Nanobody mutations against a muconolactone isomerase domain protein

A protein surface that mixes hydrophobic and charged side chains asks a binder to cover the first without stranding the second away from water. Here that surface belonged to a muconolactone isomerase domain-containing protein from a Saprospiraceae bacterium, and the binder was a nanobody. All structures and outcomes were computed, not measured.

Target sequence: MKNVFLIELELNFSFRNQIQTASRLMNQMLADGQIQIYGISRDLNRMWITTVADSELEVWELVSHLPVESIMDPVITTLNTYNQAINMIFPSVSLN

Starting nanobody: EVQLVESGGGLVQAGGSLRLSCVASGILSSSAILAWYRQPPGNERDWVATIKGEETYYADSVKGRFTVSRDNAKNTLYLQMNSLEPEDTATYYCWDFNRAIWGQGTLVTVSS

The two are predicted to dock like this:
Amino acid sequence: MKNVFLIELELNFSFRNQIQTASRLMNQMLADGQIQIYGISRDLNRMWITTVADSELEVWELVSHLPVESIMDPVITTLNTYNQAINMIFPSVSLN
Amino acid sequence: EVQLVESGGGLVQAGGSLRLSCVASGILSSSAILAWYRQPPGNERDWVATIKGEETYYADSVKGRFTVSRDNAKNTLYLQMNSLEPEDTATYYCWDFNRAIWGQGTLVTVSS
Repeated sequence: MKNVFLIELELNFSFRNQIQTASRLMNQMLADGQIQIYGISRDLNRMWITTVADSELEVWELVSHLPVESIMDPVITTLNTYNQAINMIFPSVSLN
Repeated sequence: EVQLVESGGGLVQAGGSLRLSCVASGILSSSAILAWYRQPPGNERDWVATIKGEETYYADSVKGRFTVSRDNAKNTLYLQMNSLEPEDTATYYCWDFNRAIWGQGTLVTVSS
């Protein structure tokens, strides 16, 4: 049985030097279905990821493959309820 | 301030065992999320195992053969490696997710 997990990450200062590379990785993971949604705070200090997995073990594997030098203090929460708009519109964000 | 130092690497025959240690030079939080990564020659670092509190997580390639543990009294993270294979040859690094710091690495060479 699959569950939805929320991953919350703190981004260290070095992330600012890697934002284009990180965005490409995250967008590839989104396209591949490894994650469902991700968001990065405007101040570039935090990231949130939602993913669907069979267990928290798979989620830790995903976290461990992220650019670890840019992240710290990961928190994984299994979501009881996950809903999204039927017609999602993502606003343009200037990451680069 | 906090430094991580790996030790216990060396040359071992396939099928053998090694125990790696990672000692923190400062106080290591009991709630720290700690991991082992490895870098095979000429390749990028790959995740091996993570410990969070009492919970442990392993890459598929090492499940059943490797065991991660910690001794909070000694500020030490361990990796027990059994049934070693030549593809386990790598420099092994410990990582602290909370402080975003690496150790210096310890080389493990598994001969066939």

Numbering is sequential along each chain, not by an antibody scheme. Mutations were all in the binder, and each round was compared with the baseline, the best design so far. The starting design had no reliable pose, so its residues had no assignable contacts.

Round 1. I33W enlarged a CDR1 side chain, Y57F removed a CDR2 hydroxyl, and A100V added branching in CDR3. All told, the variant was predicted to bind more weakly. The more hydrophobic loops still gave no dependable pose.

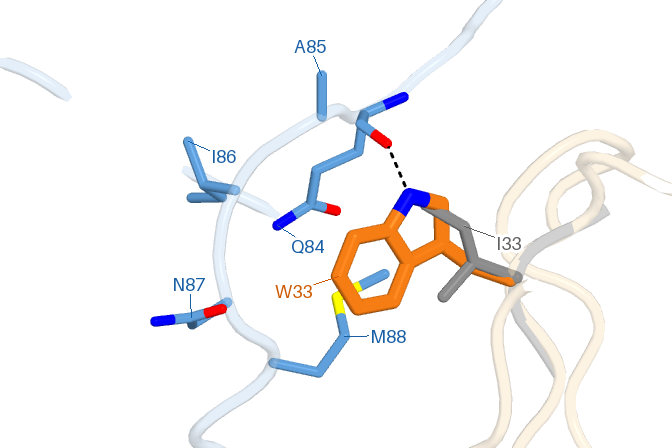
I33W near target Ile86, Asn87 and Met88, with the old side chain gray, the new one orange and target residues blue. Throughout, dashed lines are the polar contacts of just the one model drawn; the text counts only contacts that most of the models share.

Round 2. K52W replaced a CDR2 charge with an indole, while W95M and F97V removed two aromatic side chains from CDR3. As modelled, this was seemingly a weaker binder. Its placement stayed uncertain, leaving no contacts to explain why.

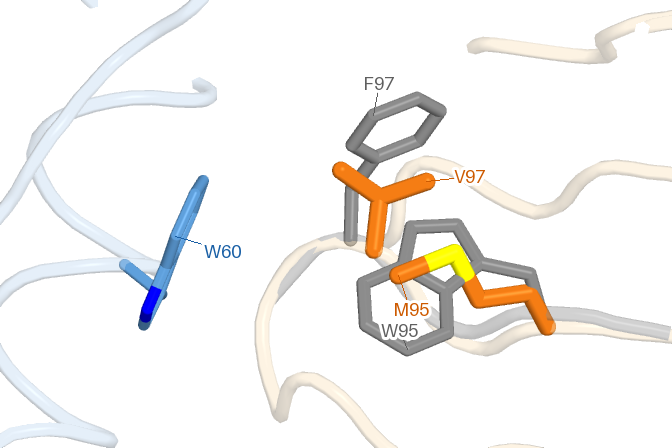
F97V and W95M with target Trp60.

Round 3. F97I alone exchanged the flat CDR3 ring for a branched aliphatic group. The complex was predicted to hold less tightly than the baseline. Keeping the position hydrophobic while changing its shape did not establish an interface.

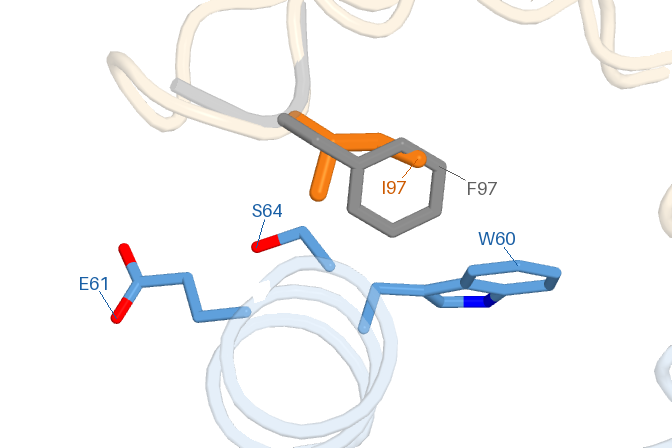
F97I with target Trp60, Glu61 and Ser64.

Round 4. I33L shifted a branch point in CDR1, K52Y and Y57Q relocated an aromatic ring within CDR2, and W95R made CDR3 more positive. With these, the complex was expected to be less stable. The pose was unresolved, and no single mutation could be blamed.

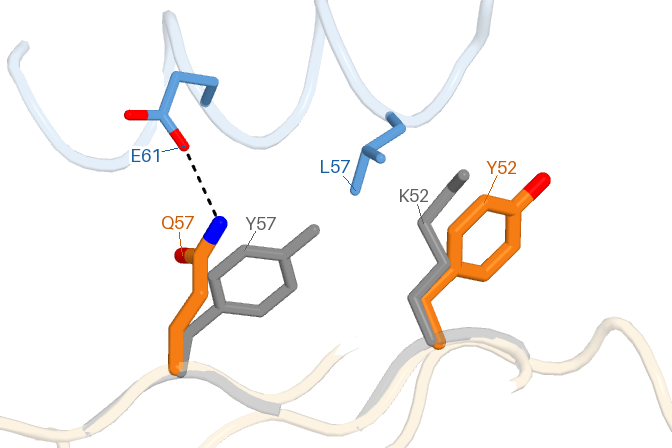
Y57Q and K52Y with target Leu57 and Glu61.

Round 5. I33V trimmed CDR1, G53R replaced a flexible CDR2 glycine with a long cation, and A100S added a CDR3 hydroxyl. Overall, predicted binding weakened. No trustworthy contacts emerged.

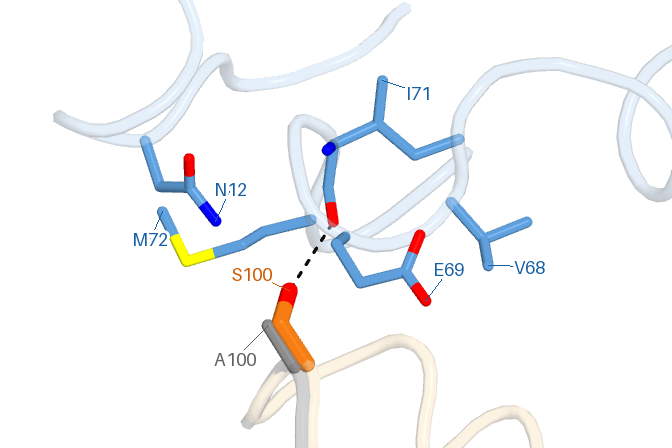
A100S with target Asn12, Val68, Glu69, Ile71 and Met72.

Round 6. N98Y swapped a small CDR3 amide for a large phenol. In the model, the variant appeared to be a weaker binder. The added aromatic surface found no definite partner.

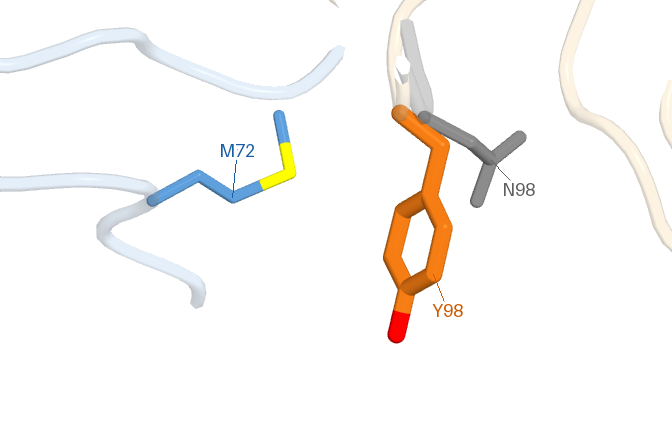
N98Y with target Met72.

Round 7. N98V made the same position compact and nonpolar. The computed complex was looser than the baseline. Like tyrosine, valine left the nanobody without a settled orientation.

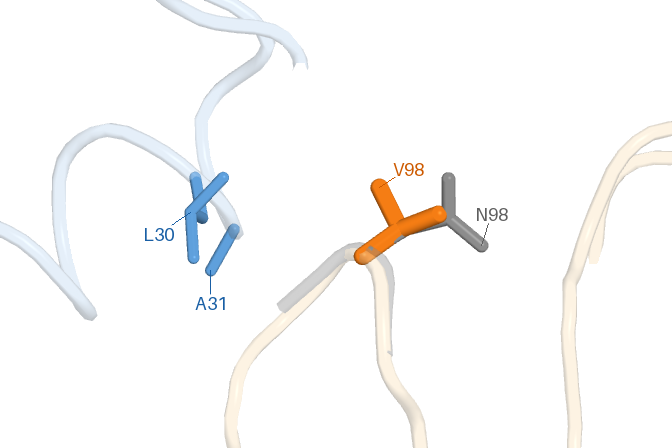
N98V with target Leu30 and Ala31.

Round 8. S30E and S31N put an acid and an amide in CDR1, alongside F97L and A100S in CDR3. The resulting complex was expected to be less stable. Its geometry was too uncertain to suggest a cause.

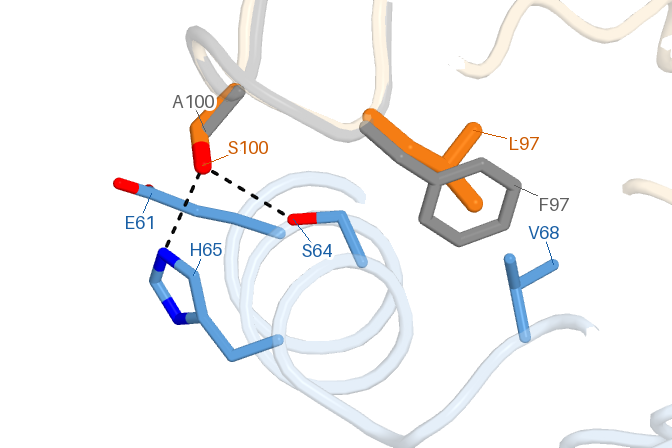
F97L and A100S with target Glu61, Ser64, His65 and Val68.

Round 9. I33V and N98A shortened side chains, while G53E and A100K placed opposite charges in CDR2 and CDR3. Taken together, they weakened predicted binding. Neither charge could be assigned a partner.

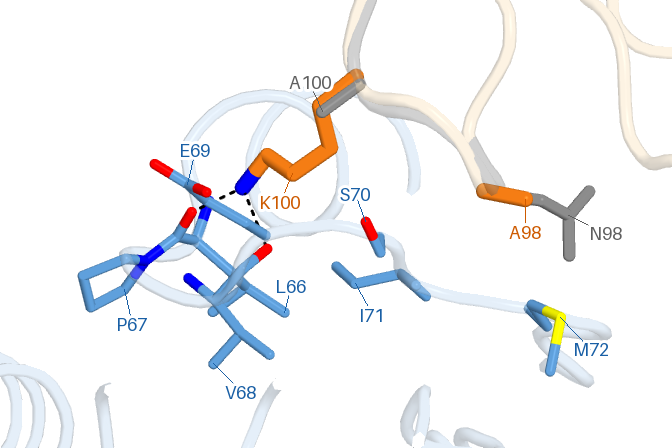
A100K and N98A with target residues Leu66 to Met72.

Round 10. E55Y and Y57K took an acid out of CDR2 and brought in a base, and N98G removed a CDR3 side chain. The modelled variant was seemingly a weaker binder, again with no credible docking position.

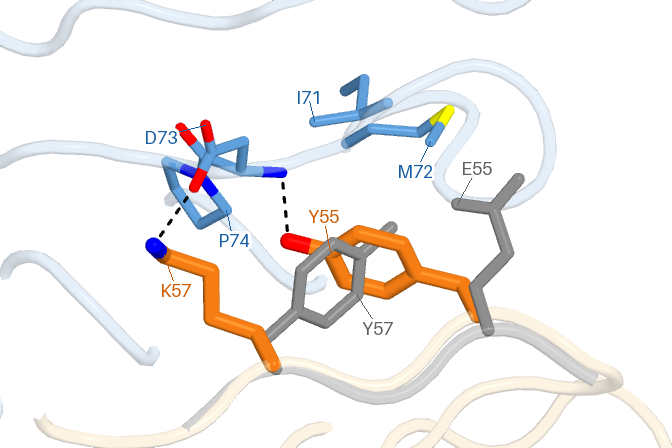
Y57K and E55Y with target Ile71, Met72, Asp73 and Pro74.

Round 11. E55Y, Y57R, W95K and N98K made CDR2 and CDR3 markedly more positive. The complex was predicted to be less tight than the baseline. Although the target carried acidic residues, added positive charge did not define a pose.

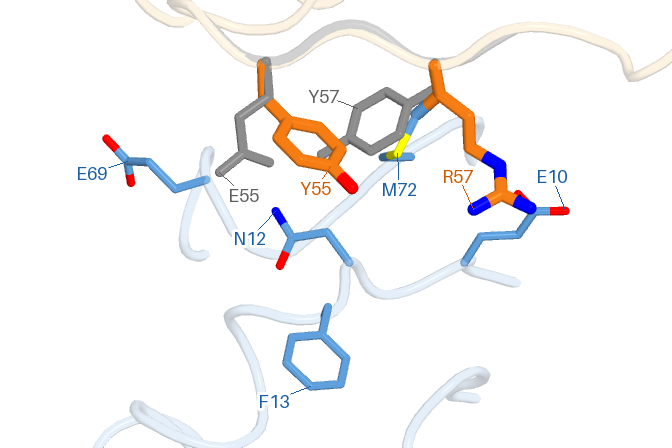
Y57R and E55Y with target Glu10, Asn12, Phe13, Glu69 and Met72.

Round 12. Y57V alone replaced the CDR2 tyrosine, which had no assignable contacts, with a short branched side chain. The complex was expected to be far more stable, and this variant became the baseline. A defined pose appeared, with Val57 only grazing target Leu57, Trp60 and Glu61. Such light contact suggested that the benefit lay in removing bulk, letting the nanobody settle against the helix. Phe, Gln, Lys and Arg, tried here earlier, were all larger, though each had come with other mutations.

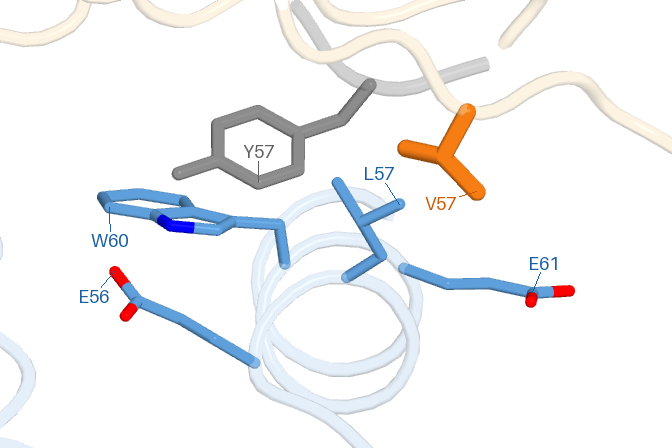
Y57V with target Glu56, Leu57, Trp60 and Glu61.

Round 13. I33V, N98D and A100H were combined. Binder Ile33 had rested on target Trp60, Asn98 had hydrogen-bonded to target Asp73, and Ala100 had lain against target Met72. All told, the variant was predicted to bind more strongly and became the baseline. Val33 kept the Trp60 contact, while Asp98 merely brushed Asp73, a like charge. His100 hydrogen-bonded to the backbone of target Val68 and Ile71 and packed against Glu69 and Met72. Binder Phe97 gained target Trp60 but lost Pro74 and a backbone hydrogen bond to Asp73. The histidine's bonds may have outweighed these losses, but its effect was not isolated.

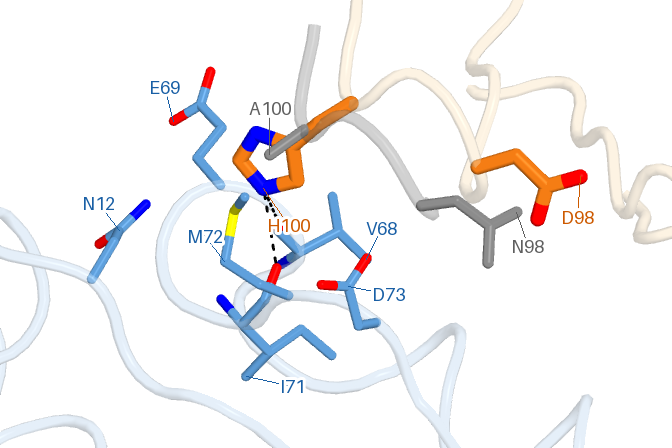
A100H and N98D with target Val68, Glu69, Ile71, Met72 and Asp73.

Round 14. F97L replaced the CDR3 ring that had spanned target Trp60, Val63, Ser64 and Val68. As modelled, this was a much weaker binder, and the baseline stayed. Leu97 reached only Trp60 and Val68. Binder Lys52 lost its salt bridge to target Glu56, and framework Trp102 lost its packing on target Val68 and its hydrogen bond to Glu69. In this background, the ring probably helped seat the wider interface.

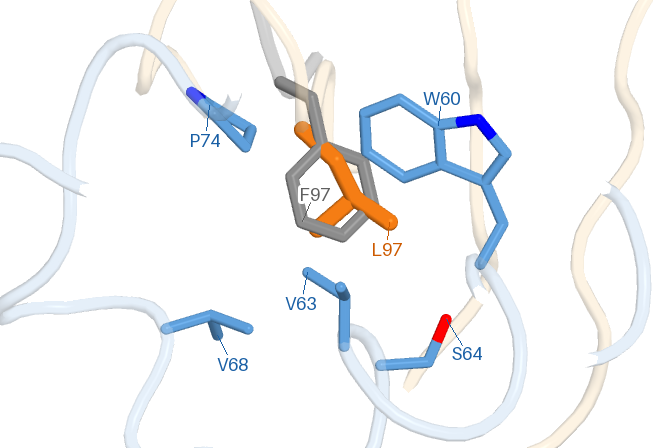
F97L with target Trp60, Val63, Ser64, Val68 and Pro74.

Round 15. V33I, F97L and H100A altered the valine on target Trp60, the ring along the helix, and the histidine bonded to the target's loop backbone. The complex was predicted to hold far less tightly than the baseline, which was kept. No reliable pose remained. Giving up the ring and the histidine together may have left CDR3 poorly anchored in this background.

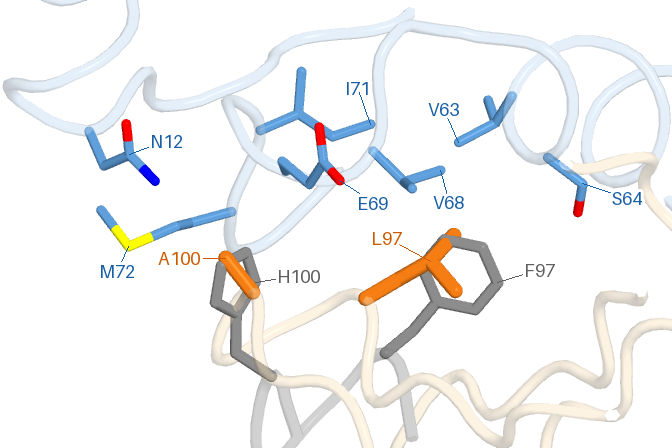
F97L and H100A with target Val63, Ser64, Val68, Glu69, Ile71 and Met72.

Round 16. K52V, F97L, D98N and H100A came together. Binder Lys52 had paired with target Glu56 and lain on Trp60, and Asp98 had skimmed target Asp73. Phe97 and His100 had gripped the helix and loop as before. With these mutations, the complex was expected to be more stable, and the variant became the baseline. Val52 packed on Trp60, Leu97 on Val68, and Asn98 made a backbone-to-backbone hydrogen bond with Asp73. Ala100 touched the loop only lightly, and binder Trp102 lost its Val68 contact and its hydrogen bond to Glu69. The lost contacts made the gain hard to explain. A compact hydrophobe on Trp60 and removal of an acid beside Asp73 were plausible contributors, though neither was tested alone. The cost of F97L evidently depended on its neighbours.

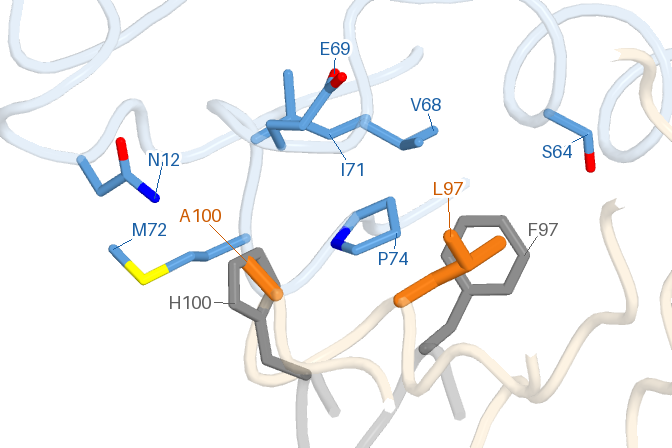
F97L and H100A with target Ser64, Val68, Glu69, Ile71, Met72 and Pro74.

Round 17. V33P put proline in place of the CDR1 valine resting on target Trp60. On balance, predicted binding weakened, and the baseline stood. Pro33 still met Trp60, binder Val52 gained target Leu57, and Leu97 moved from target Val68 to Trp60. Proline's constrained backbone and missing amide hydrogen may have shifted the loops into a poorer fit.

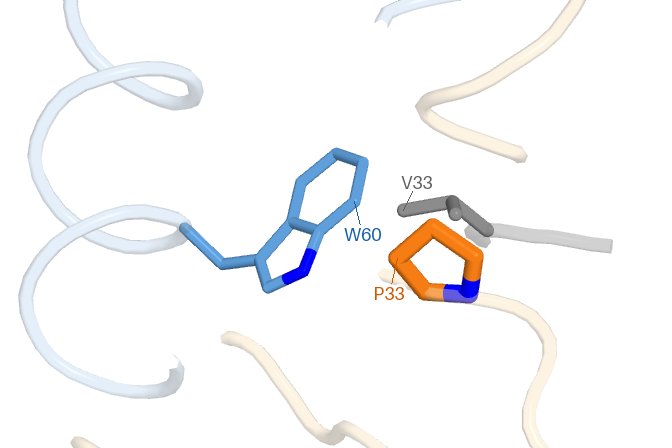
V33P with target Trp60.

Round 18. E55I, W95A and A100V were combined. Binder Glu55 had packed against target Leu57, Trp95 had covered target Val68 and Glu69, and Ala100 had just reached target Asn12 and the loop around Ile71. The modelled variant was seemingly a far weaker binder and was dropped. Its pose became indeterminate. Removing the broad indole was a likely cause, but the other two mutations could have contributed.

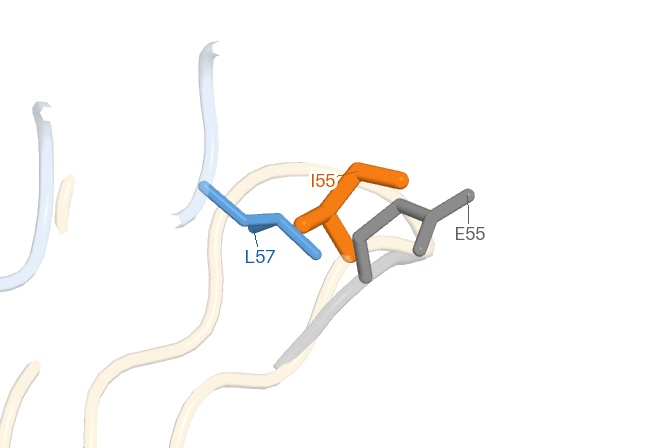
E55I overlaid on the baseline pose, with target Leu57.

The best design came from round 16 and carried I33V, K52V, Y57V and F97L relative to the start. It had a confidently modelled interface and far better predicted binding.

Final nanobody: EVQLVESGGGLVQAGGSLRLSCVASGILSSSAVLAWYRQPPGNERDWVATIVGEETVYADSVKGRFTVSRDNAKNTLYLQMNSLEPEDTATYYCWDLNRAIWGQGTLVTVSS

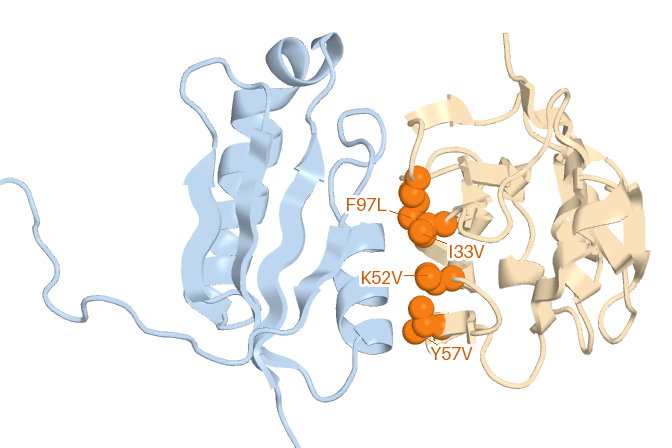
The final complex, with the target pale blue, the binder pale orange and side chains that differ from the start as orange spheres.

For this target, the predictions favored compact hydrophobic side chains along the helix: binder Val33 and Val52 on target Trp60, and Val57 against target Leu57 and Glu61. Y57V was the only gain traced to a single mutation. Binder Glu55 also packed on Leu57.

Around target Val68 and Glu69, the favored design supplied larger nonpolar surfaces, with Trp95 on both, Leu97 on Val68 and Trp102 on Glu69. Neutral Asn98 paired its backbone with that of target Asp73. The framework took part too: Tyr37 packed on target Val68 and hydrogen-bonded to the Ser64 backbone, Trp47 covered Glu61, Ser64 and His65, and Arg45 formed a salt bridge with Glu69. CDR2 Thr50 added a hydrogen bond to target Ser64.

The predictions argued against tyrosine at binder position 57 and proline at 33, and less directly against other large residues at 57 or the loss of Trp95. They favored leucine at 97 only in combination with other changes, and gave no support to loading the loops with positive charge.